Client: The target is DNA-directed RNA polymerase subunit omega from Lentisphaerota: MNNSYLERAKQNIPDPQILSVVAAKRAKQLAAGGRPMVKCDSENLLDIALLEIAEGLLSYEFPDENETSAPAEEETAAEEE
The starting antibody Fv, with heavy (HC) and light (LC) chains each numbered sequentially, is: VH: EVQLQQSGPELVKPGASVKMSCKASGYIGHNPQFHWVKQKPGQGLEWIGYIDTNSGYVKYNEKFKGKATLTSDKSSSTAYMELSSLTSEDSAVYYCARGPPLSYWGQGTLVTVSA VL: DIVMTQSPATLSVTPGDRVSLSCRASQSVDSSLHWYRQKSHESPRLLIKYADELLSGIPSRFSGSGSGSDFTLSINSVEPEDVGVYYCQNSYKNRLTFGSGTKLEIK

Backbone model:
Amino acid sequence: MNNSYLERAKQNIPDPQILSVVAAKRAKQLAAGGRPMVKCDSENLLDIALLEIAEGLLSYEFPDENETSAPAEEETAAEEE
Amino acid sequence: EVQLQQSGPELVKPGASVKMSCKASGYIGHNPQFHWVKQKPGQGLEWIGYIDTNSGYVKYNEKFKGKATLTSDKSSSTAYMELSSLTSEDSAVYYCARGPPLSYWGQGTLVTVSA
Amino acid sequence: DIVMTQSPATLSVTPGDRVSLSCRASQSVDSSLHWYRQKSHESPRLLIKYADELLSGIPSRFSGSGSGSDFTLSINSVEPEDVGVYYCQNSYKNRLTFGSGTKLEIK
Repeated sequence: MNNSYLERAKQNIPDPQILSVVAAKRAKQLAAGGRPMVKCDSENLLDIALLEIAEGLLSYEFPDENETSAPAEEETAAEEE
Repeated sequence: EVQLQQSGPELVKPGASVKMSCKASGYIGHNPQFHWVKQKPGQGLEWIGYIDTNSGYVKYNEKFKGKATLTSDKSSSTAYMELSSLTSEDSAVYYCARGPPLSYWGQGTLVTVSA
Repeated sequence: DIVMTQSPATLSVTPGDRVSLSCRASQSVDSSLHWYRQKSHESPRLLIKYADELLSGIPSRFSGSGSGSDFTLSINSVEPEDVGVYYCQNSYKNRLTFGSGTKLEIK
């Protein structure tokens, strides 16, 4: 796993649970023959997925009833350095 | 192509509040973060914070906690920033941008605080 | 906060000159350093992301280098349209800070 790509991807999706779900889902699509949307030096599918997230190329959605668990003004201390 | 359309200029009095908007069109959901940046006349750029319109997460520059409030409306792909207790120090152009890195910028909203 | 220090504050050059703009971070930002140019009365424009990745549509005379805490934007032959204020900005761990800017102007 490329740590630079991971850091870049965390900047776009700071929640680690969401990030891991999005990256894993995309890696499965790539393994099933999905076409990469980025040029990536690594052939590791997780690295490709992380770089796609870092470039803002992947969409994800939340159920509306789960929205209340992430208040708009809350500072997420666990995701800060 | 993402386009960011910001609301028009505001002339407001000290002590008041102002709420401005930034509407994204095109690739909704690609980069869910709307960042806000302040630029006083003739001065540099200062990051205020961001809101993630998918999760509702907000992260502020500590300097702007209590001054700026970031919200969004999922259905209209619009982010909002409210500035409270305005003083002359709040007179600036306020940009919204998509990132990081901040690849797409709105045209800016000029706020002028005048007695 | 990571303080971004840019130098020089102003750079006056002649077209054709090779120039280098410096950006120093108060602590390592790895490669999470980006360069913007702001022309008069315009929004900033991203030129270089992640230290050395030139954005599509930016002339090849622009380049970026560095990692960790010391970064450079270079223009190998300045043209008149390159005038503006250049900002570096870190995004390391999703806390964004800008440098104070370097104004590039033509003599």

Consultant: Every structure and binding outcome here is computed rather than measured.

Client: Briefly: HC Gln33Leu and binding?

Consultant: It improves predicted binding. HC Gln33 hydrogen-bonds to the backbone of target Gln11, whereas leucine rests against target Pro14. The antibody resettles, bringing HC Tyr50 onto Pro14 and letting LC Asn94 bond to the backbone of target Lys10. A nonpolar side chain plausibly suits the proline ring. This mutant becomes the running best.

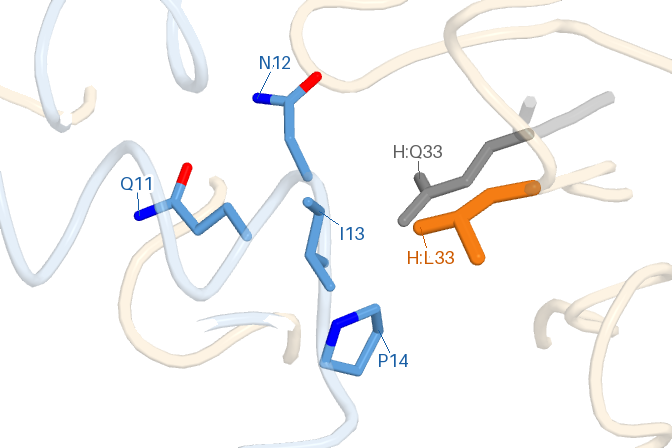
HC Gln33Leu near target Gln11, Asn12 and Pro14, with the old side chain gray, the new one orange and target residues blue. These views use one predicted model apiece and draw its polar contacts as dashes; the text counts only contacts that most of the models share.

Client: Predict the consequence of HC Asn54Asp/LC Asn94Trp for target engagement.

Consultant: Probably much weaker engagement. In the running best, HC Asn54 only grazes target Tyr60 and Phe62, while LC Asn94 bonds to the backbone of target Lys10 and Gln11. The mutant cannot be placed reliably. Tryptophan may be too bulky there, but either change could be responsible.

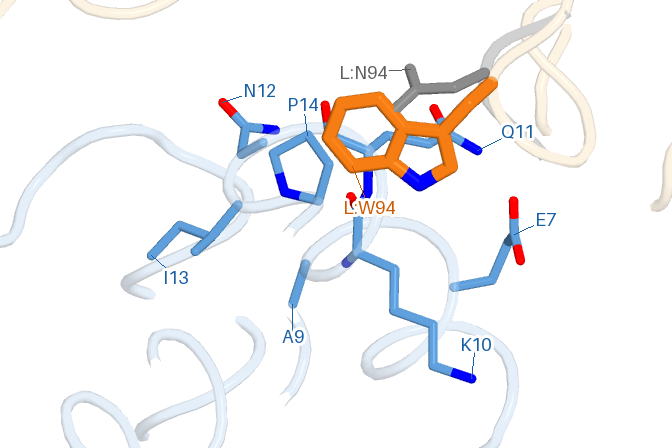
LC Asn94Trp overlaid on the earlier design's pose, near target Lys10, Gln11 and Pro14.

Client: Is HC Pro32Phe predicted to strengthen or weaken binding?

Consultant: Neither; predicted binding stays about the same. This CDR-H1 position trades contact with target Tyr60 for target Gly56, and as the antibody shifts, HC His30 loses its bond to the backbone of target Ser59. The larger ring seems tolerated without adding anything, so proline stays.

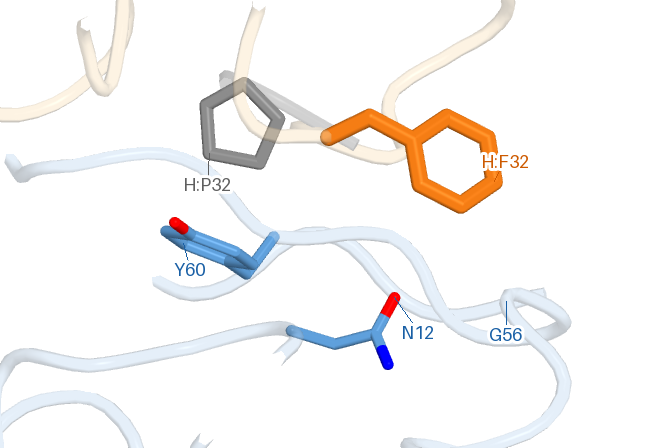
HC Pro32Phe with target Asn12, Gly56 and Tyr60.

Client: I'm deciding whether to order LC Glu53Lys. Does it bind better or worse than the running best?

Consultant: Far worse, by prediction. LC Glu53, in CDR-L2, forms a salt bridge with target Arg8, though it also lies near the like-charged target Glu55. With lysine, no dependable binding arrangement emerges. Keeping the attraction to Arg8 apparently matters more than easing the repulsion from Glu55.

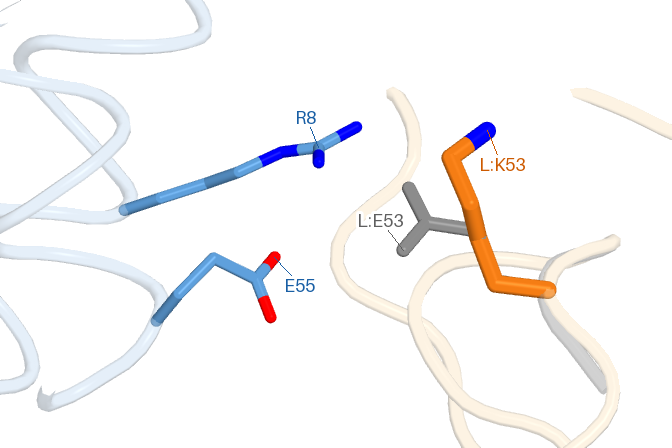
LC Glu53Lys overlaid on the earlier design's pose, beside target Arg8 and Glu55.

Client: In brief, what does LC Glu53His/LC Lys93Asp do to binding?

Consultant: It sharply impairs predicted binding, again leaving the placement uncertain. Histidine removes the charge that pairs with target Arg8. LC Lys93 bonds to target Glu7 through its backbone, and aspartate would put a negative charge near that glutamate. Both could hurt, and their effects can't be separated.

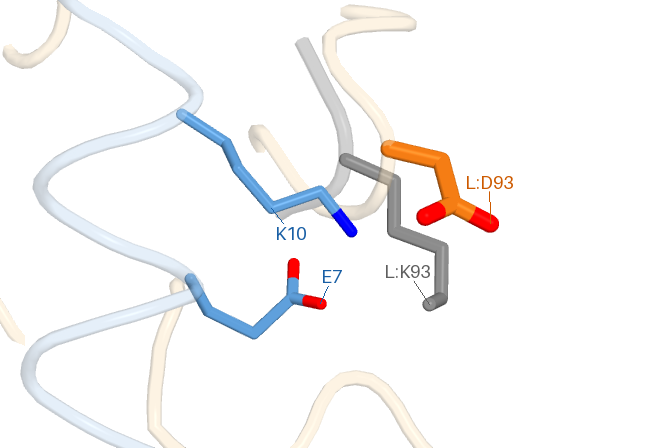
LC Lys93Asp with target Glu7 and Lys10.

Client: What would HC Asn31Ser/HC Ser55Thr mean for engagement?

Consultant: Probably stronger engagement. HC position 31 only brushes target Asn12 before and after. In CDR-H2, HC Ser55 lies against target Phe62, while threonine meets target Asp15 in a shifted pose. HC His30 loses its contacts with target Leu58 and Ser59, so the contacts don't readily explain the gain. Both changes enter the running best.

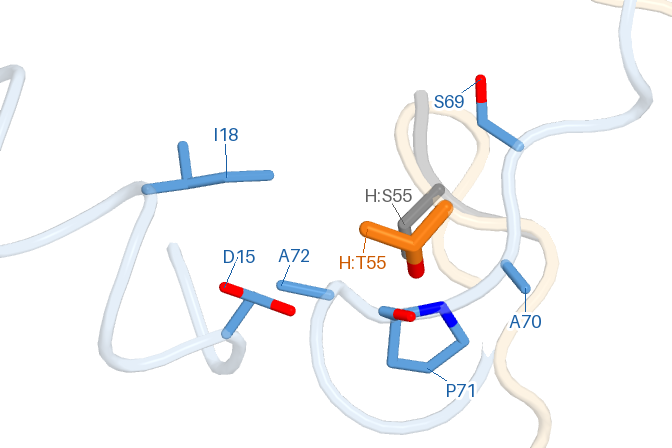
HC Ser55Thr near target Asp15 and Ile18, with the old binder overlaid on the new pose.

Client: Is HC Leu33Phe/HC Thr55His expected to strengthen or weaken binding?

Consultant: It is expected to weaken it greatly. Phenylalanine still meets target Pro14, but histidine leaves target Asp15 for Tyr60 and Phe62. The antibody moves, breaking hydrogen bonds from HC Asn54 to target Tyr60 and from the HC Pro100 backbone to target Asn12. One or both rings may be too large for the existing fit.

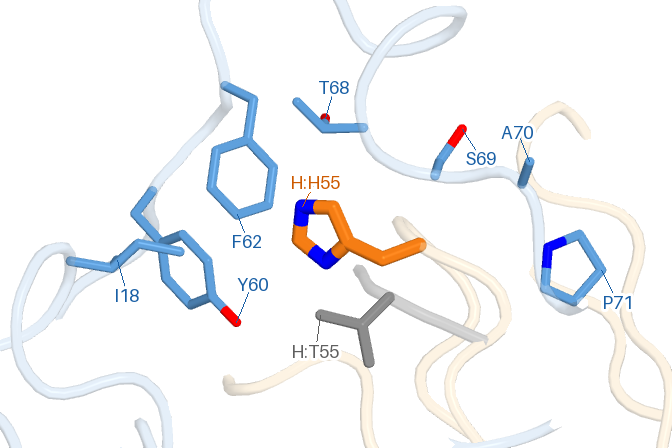
HC Thr55His with target Ile18, Tyr60 and Phe62.

Client: If I order HC Gly29Gln/HC Pro100Tyr, should I expect better or worse binding?

Consultant: Much worse; predicted binding drops. HC Gly29 skims target Leu58, Ser59 and Tyr60, while HC Pro100, in CDR-H3, sits against target Gln11 and bonds to Asn12 through its backbone. The mutant has no trustworthy pose. Replacing glycine or proline can reshape a loop, so either change may be at fault.

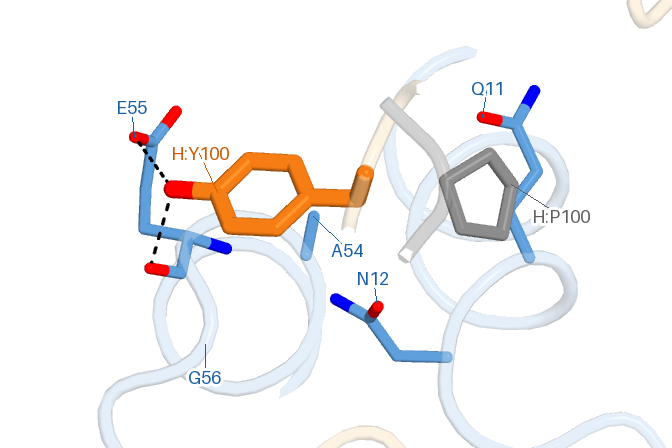
HC Pro100Tyr with target Gln11, Asn12, Ala54, Glu55 and Gly56.

Client: Briefly: LC Asn94Ile and binding?

Consultant: It impairs predicted binding. Isoleucine touches target Gln11 and Pro14, but gives up asparagine's bonds to the backbone of target Lys10 and Gln11. The rest of CDR-L3 loosens too: LC Ser91 loses its backbone bond to Gln11, and LC Tyr92 and Lys93 let go of target Glu7. A small polar side chain seems to anchor this loop better.

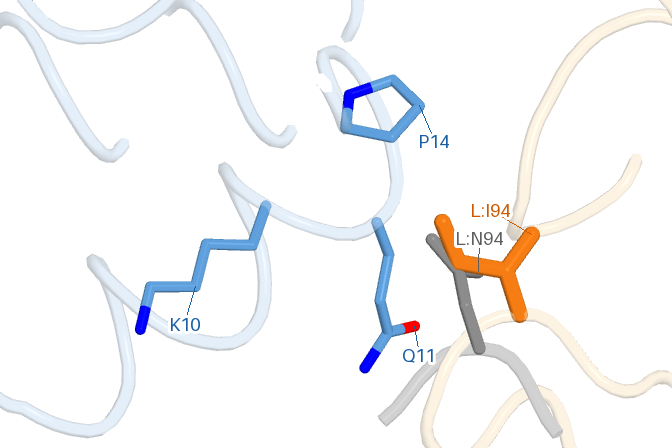
LC Asn94Ile with target Lys10, Gln11 and Pro14.

Client: Predict how HC Gly56Tyr/HC Gly99Thr affects engagement.

Consultant: Probably much stronger engagement. HC position 56 has no lasting target contact as either residue. HC Gly99 hardly reaches target Gln11, whereas threonine hydrogen-bonds to target Asn12. In the adjusted pose, HC Pro100 gives up Gln11 and its bond to Asn12, lying instead against target Asn12, Ala54, Glu55 and Gly56. HC His30 regains target Leu58 and Ser59. The new threonine bond is an appealing explanation, but neither change is tested alone. Both join the running best.

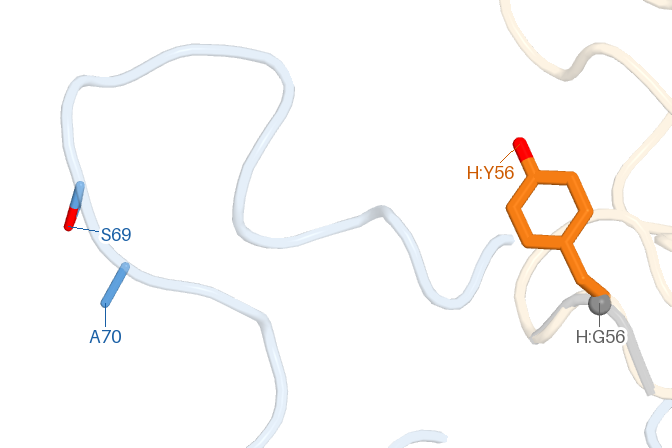
HC Gly56Tyr with target Ser69 and Ala70.

Client: Does the prediction have LC Tyr92Arg strengthening or weakening binding?

Consultant: Weakening it. LC Tyr92 lies against target Glu7. Arginine might seem a natural partner for that glutamate, yet it only brushes target Gln11. The backbone bond from LC Ser91 to Gln11 disappears, as does the bond from HC His30 to target Ser59. The ring's broad surface probably offers something a flexible charged chain doesn't.

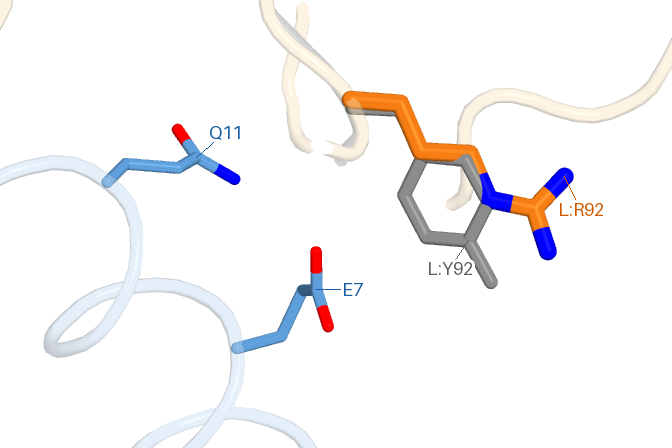
LC Tyr92Arg with target Glu7 and Gln11.

Client: I'm considering HC Gly29Asn. Better or worse than the running best?

Consultant: Neither; predicted binding is about the same. HC Gly29 makes only glancing contact with target Gly56, and asparagine finds no consistent partner. HC His30 loses its bond to target Ser59 at little apparent cost. Position 29 looks peripheral, and glycine stays.

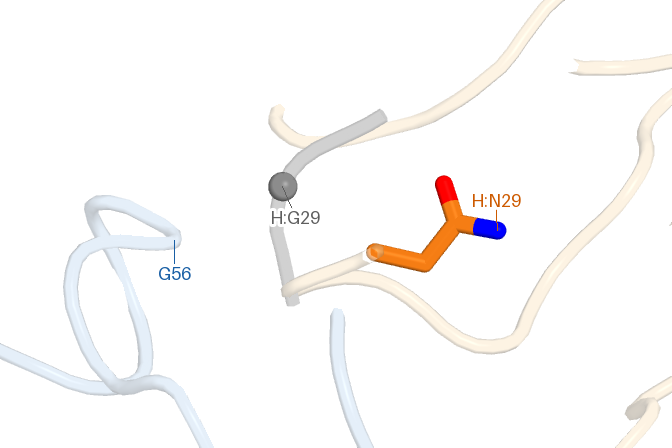
HC Gly29Asn with target Gly56.

Client: In short, HC Pro100Ala and binding?

Consultant: It severely impairs predicted binding. Proline spans target Asn12, Ala54, Glu55 and Gly56; alanine reaches only Gln11 and Asn12. Its backbone and HC Ser31 both gain bonds to Asn12, but HC Thr99 loses its own, and LC Tyr92 leaves target Glu7. Proline's rigid ring probably holds CDR-H3 in a shape that fits both stretches of the target.

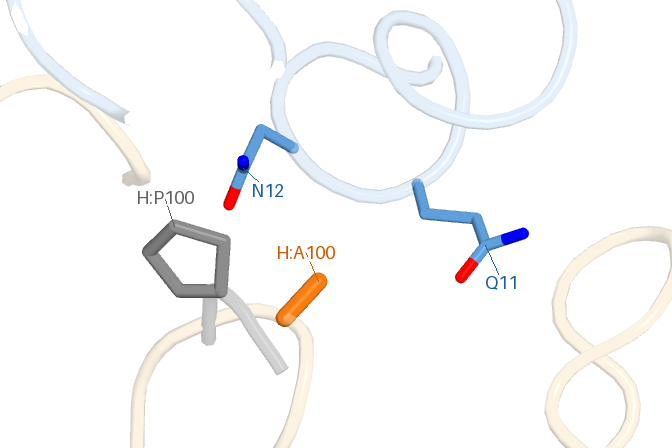
HC Pro100Ala near target Gln11 and Asn12, with the old binder overlaid on the new pose.

Client: What follows for engagement from HC Ser31Thr/HC Leu33Asn?

Consultant: Probably far weaker engagement. Threonine makes fuller contact than serine, meeting target Asn12 and Gly56. Asparagine trades leucine's contact with target Pro14 for a bond to the Asn12 backbone. As the antibody shifts, HC Thr99 loses Asn12 and HC Pro100 loses target Ala54. This fits the earlier preference for leucine over polar glutamine, though the threonine may contribute.

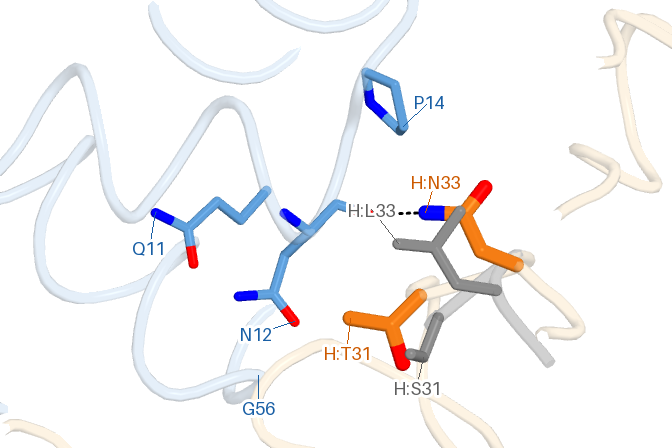
HC Ser31Thr/HC Leu33Asn with target Gln11, Asn12, Pro14 and Gly56.

Client: Is HC Pro100Leu/LC Ser91Tyr predicted to strengthen or weaken binding?

Consultant: Predicted to weaken it substantially. Leucine touches target Gln11 and bonds to Asn12 through its backbone, abandoning target Ala54, Glu55 and Gly56. Tyrosine leans on Gln11 without serine's hydrogen bonds to it. The displaced antibody also loses HC Tyr50's contact with target Pro14 and HC Thr55's with target Asp15. Either change could account for the drop.

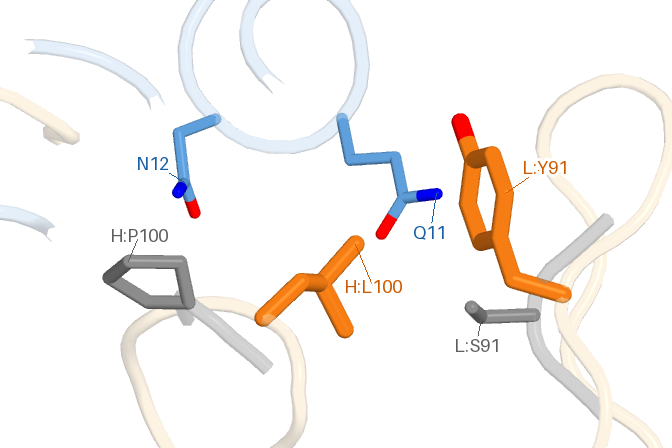
HC Pro100Leu/LC Ser91Tyr near target Gln11 and Asn12, with the old binder overlaid on the new pose.

Client: Before I order LC Ser91Ala, does it bind better or worse than the running best?

Consultant: Far worse; modelled binding drops. LC Ser91 bonds to target Gln11 through both side chain and backbone, while alanine scarcely contacts it. The heavy chain also loses contacts with target Asp15, Ala54 and Ser59. Since only a hydroxyl is removed, that group likely helps seat the whole interface.

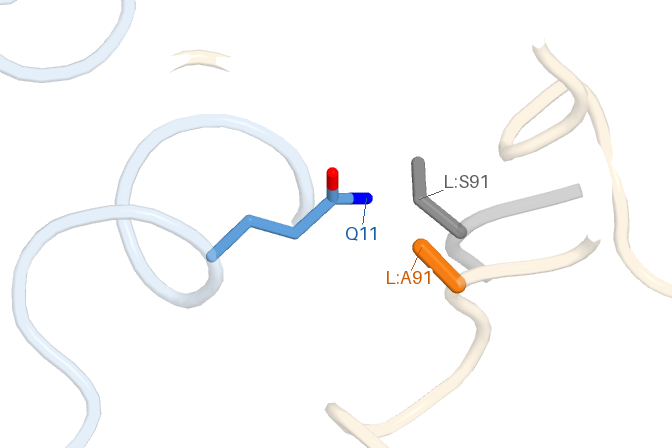
LC Ser91Ala with target Gln11.

Client: Briefly: LC Tyr92Ala and binding?

Consultant: It impairs predicted binding. Alanine loses the ring's contact with target Glu7 and only grazes target Gln11. The backbone bonds from LC Ser91 to Gln11 and LC Lys93 to Glu7 also go. Together with the arginine mutant, this suggests tyrosine steadies CDR-L3 against the target helix.

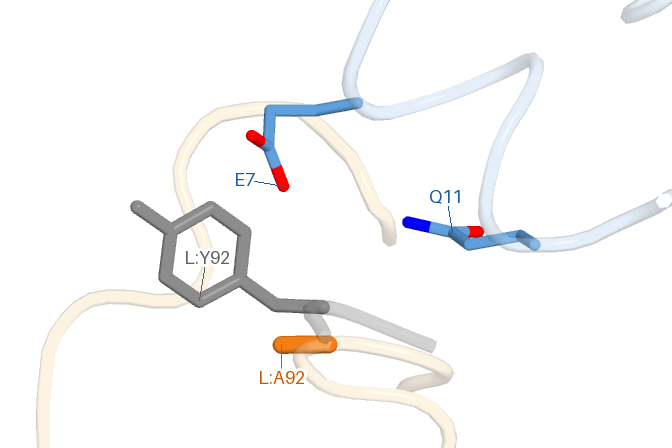
LC Tyr92Ala with target Glu7 and Gln11.

Client: Predict the consequence of HC Asp52Pro/HC Asn54Gln for engagement.

Consultant: Probably weaker engagement. HC Asp52 lightly touches target Pro14 and Asp15; proline makes no regular contact. Glutamine swaps asparagine's hydrogen bond to target Tyr60 for contact with Phe62. HC Thr55 gains target Ile18 and HC Tyr57 gains Pro14 and Asp15, but HC His30 loses target Leu58 and Ser59. The losses seem to outweigh the gains, with neither change singled out.

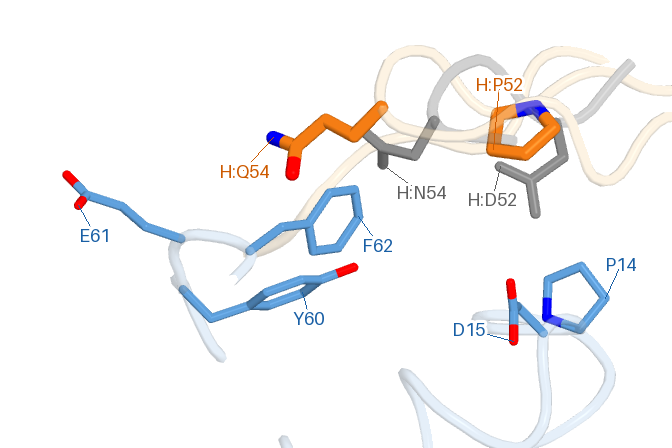
HC Asp52Pro/HC Asn54Gln with target Pro14, Asp15, Tyr60 and Phe62.

Client: Which design comes out best overall?

Consultant: The one carrying HC Asn31Ser/Gln33Leu/Ser55Thr/Gly56Tyr/Gly99Thr with the original LC. Its interface is confidently modelled, and it is predicted to bind far better than the start: VH: EVQLQQSGPELVKPGASVKMSCKASGYIGHSPLFHWVKQKPGQGLEWIGYIDTNTYYVKYNEKFKGKATLTSDKSSSTAYMELSSLTSEDSAVYYCARTPPLSYWGQGTLVTVSA VL: DIVMTQSPATLSVTPGDRVSLSCRASQSVDSSLHWYRQKSHESPRLLIKYADELLSGIPSRFSGSGSGSDFTLSINSVEPEDVGVYYCQNSYKNRLTFGSGTKLEIK

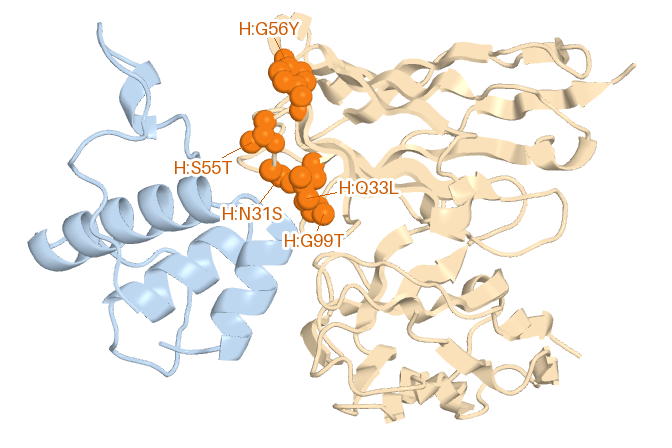
The whole final complex, with the target pale blue, the binder pale orange and side chains that differ from the start as orange spheres.

Client: What does this target want from a binder?

Consultant: The predictions favor small polar groups around target Lys10 to Asn12: LC Ser91 and Asn94, with LC Ser32 and Tyr50 also bonding to Gln11. Along that helix, they favor tyrosine at LC 92 against target Glu7 and a negative charge at LC 53 for target Arg8. LC Lys49 pairs with target Glu55, though it is never varied.

On the heavy chain, they favor a mid-sized nonpolar leucine at 33 for target Pro14 and a rigid proline at 100 bridging target Asn12 and Ala54 to Gly56. HC His30 and Asn54 cover the target loop from Gly56 to Tyr60. HC Thr99, bonded to target Asn12, is worth keeping with Tyr56, as is HC Ser31 with Thr55, since each gain comes only as a pair.

The predictions disfavor reversing the charge at LC 53, replacing HC Pro100 or LC Tyr92, and trading CDR-L3's hydrogen bonds for nonpolar contact. HC 29 and 32 each tolerate a larger residue, but with no predicted benefit.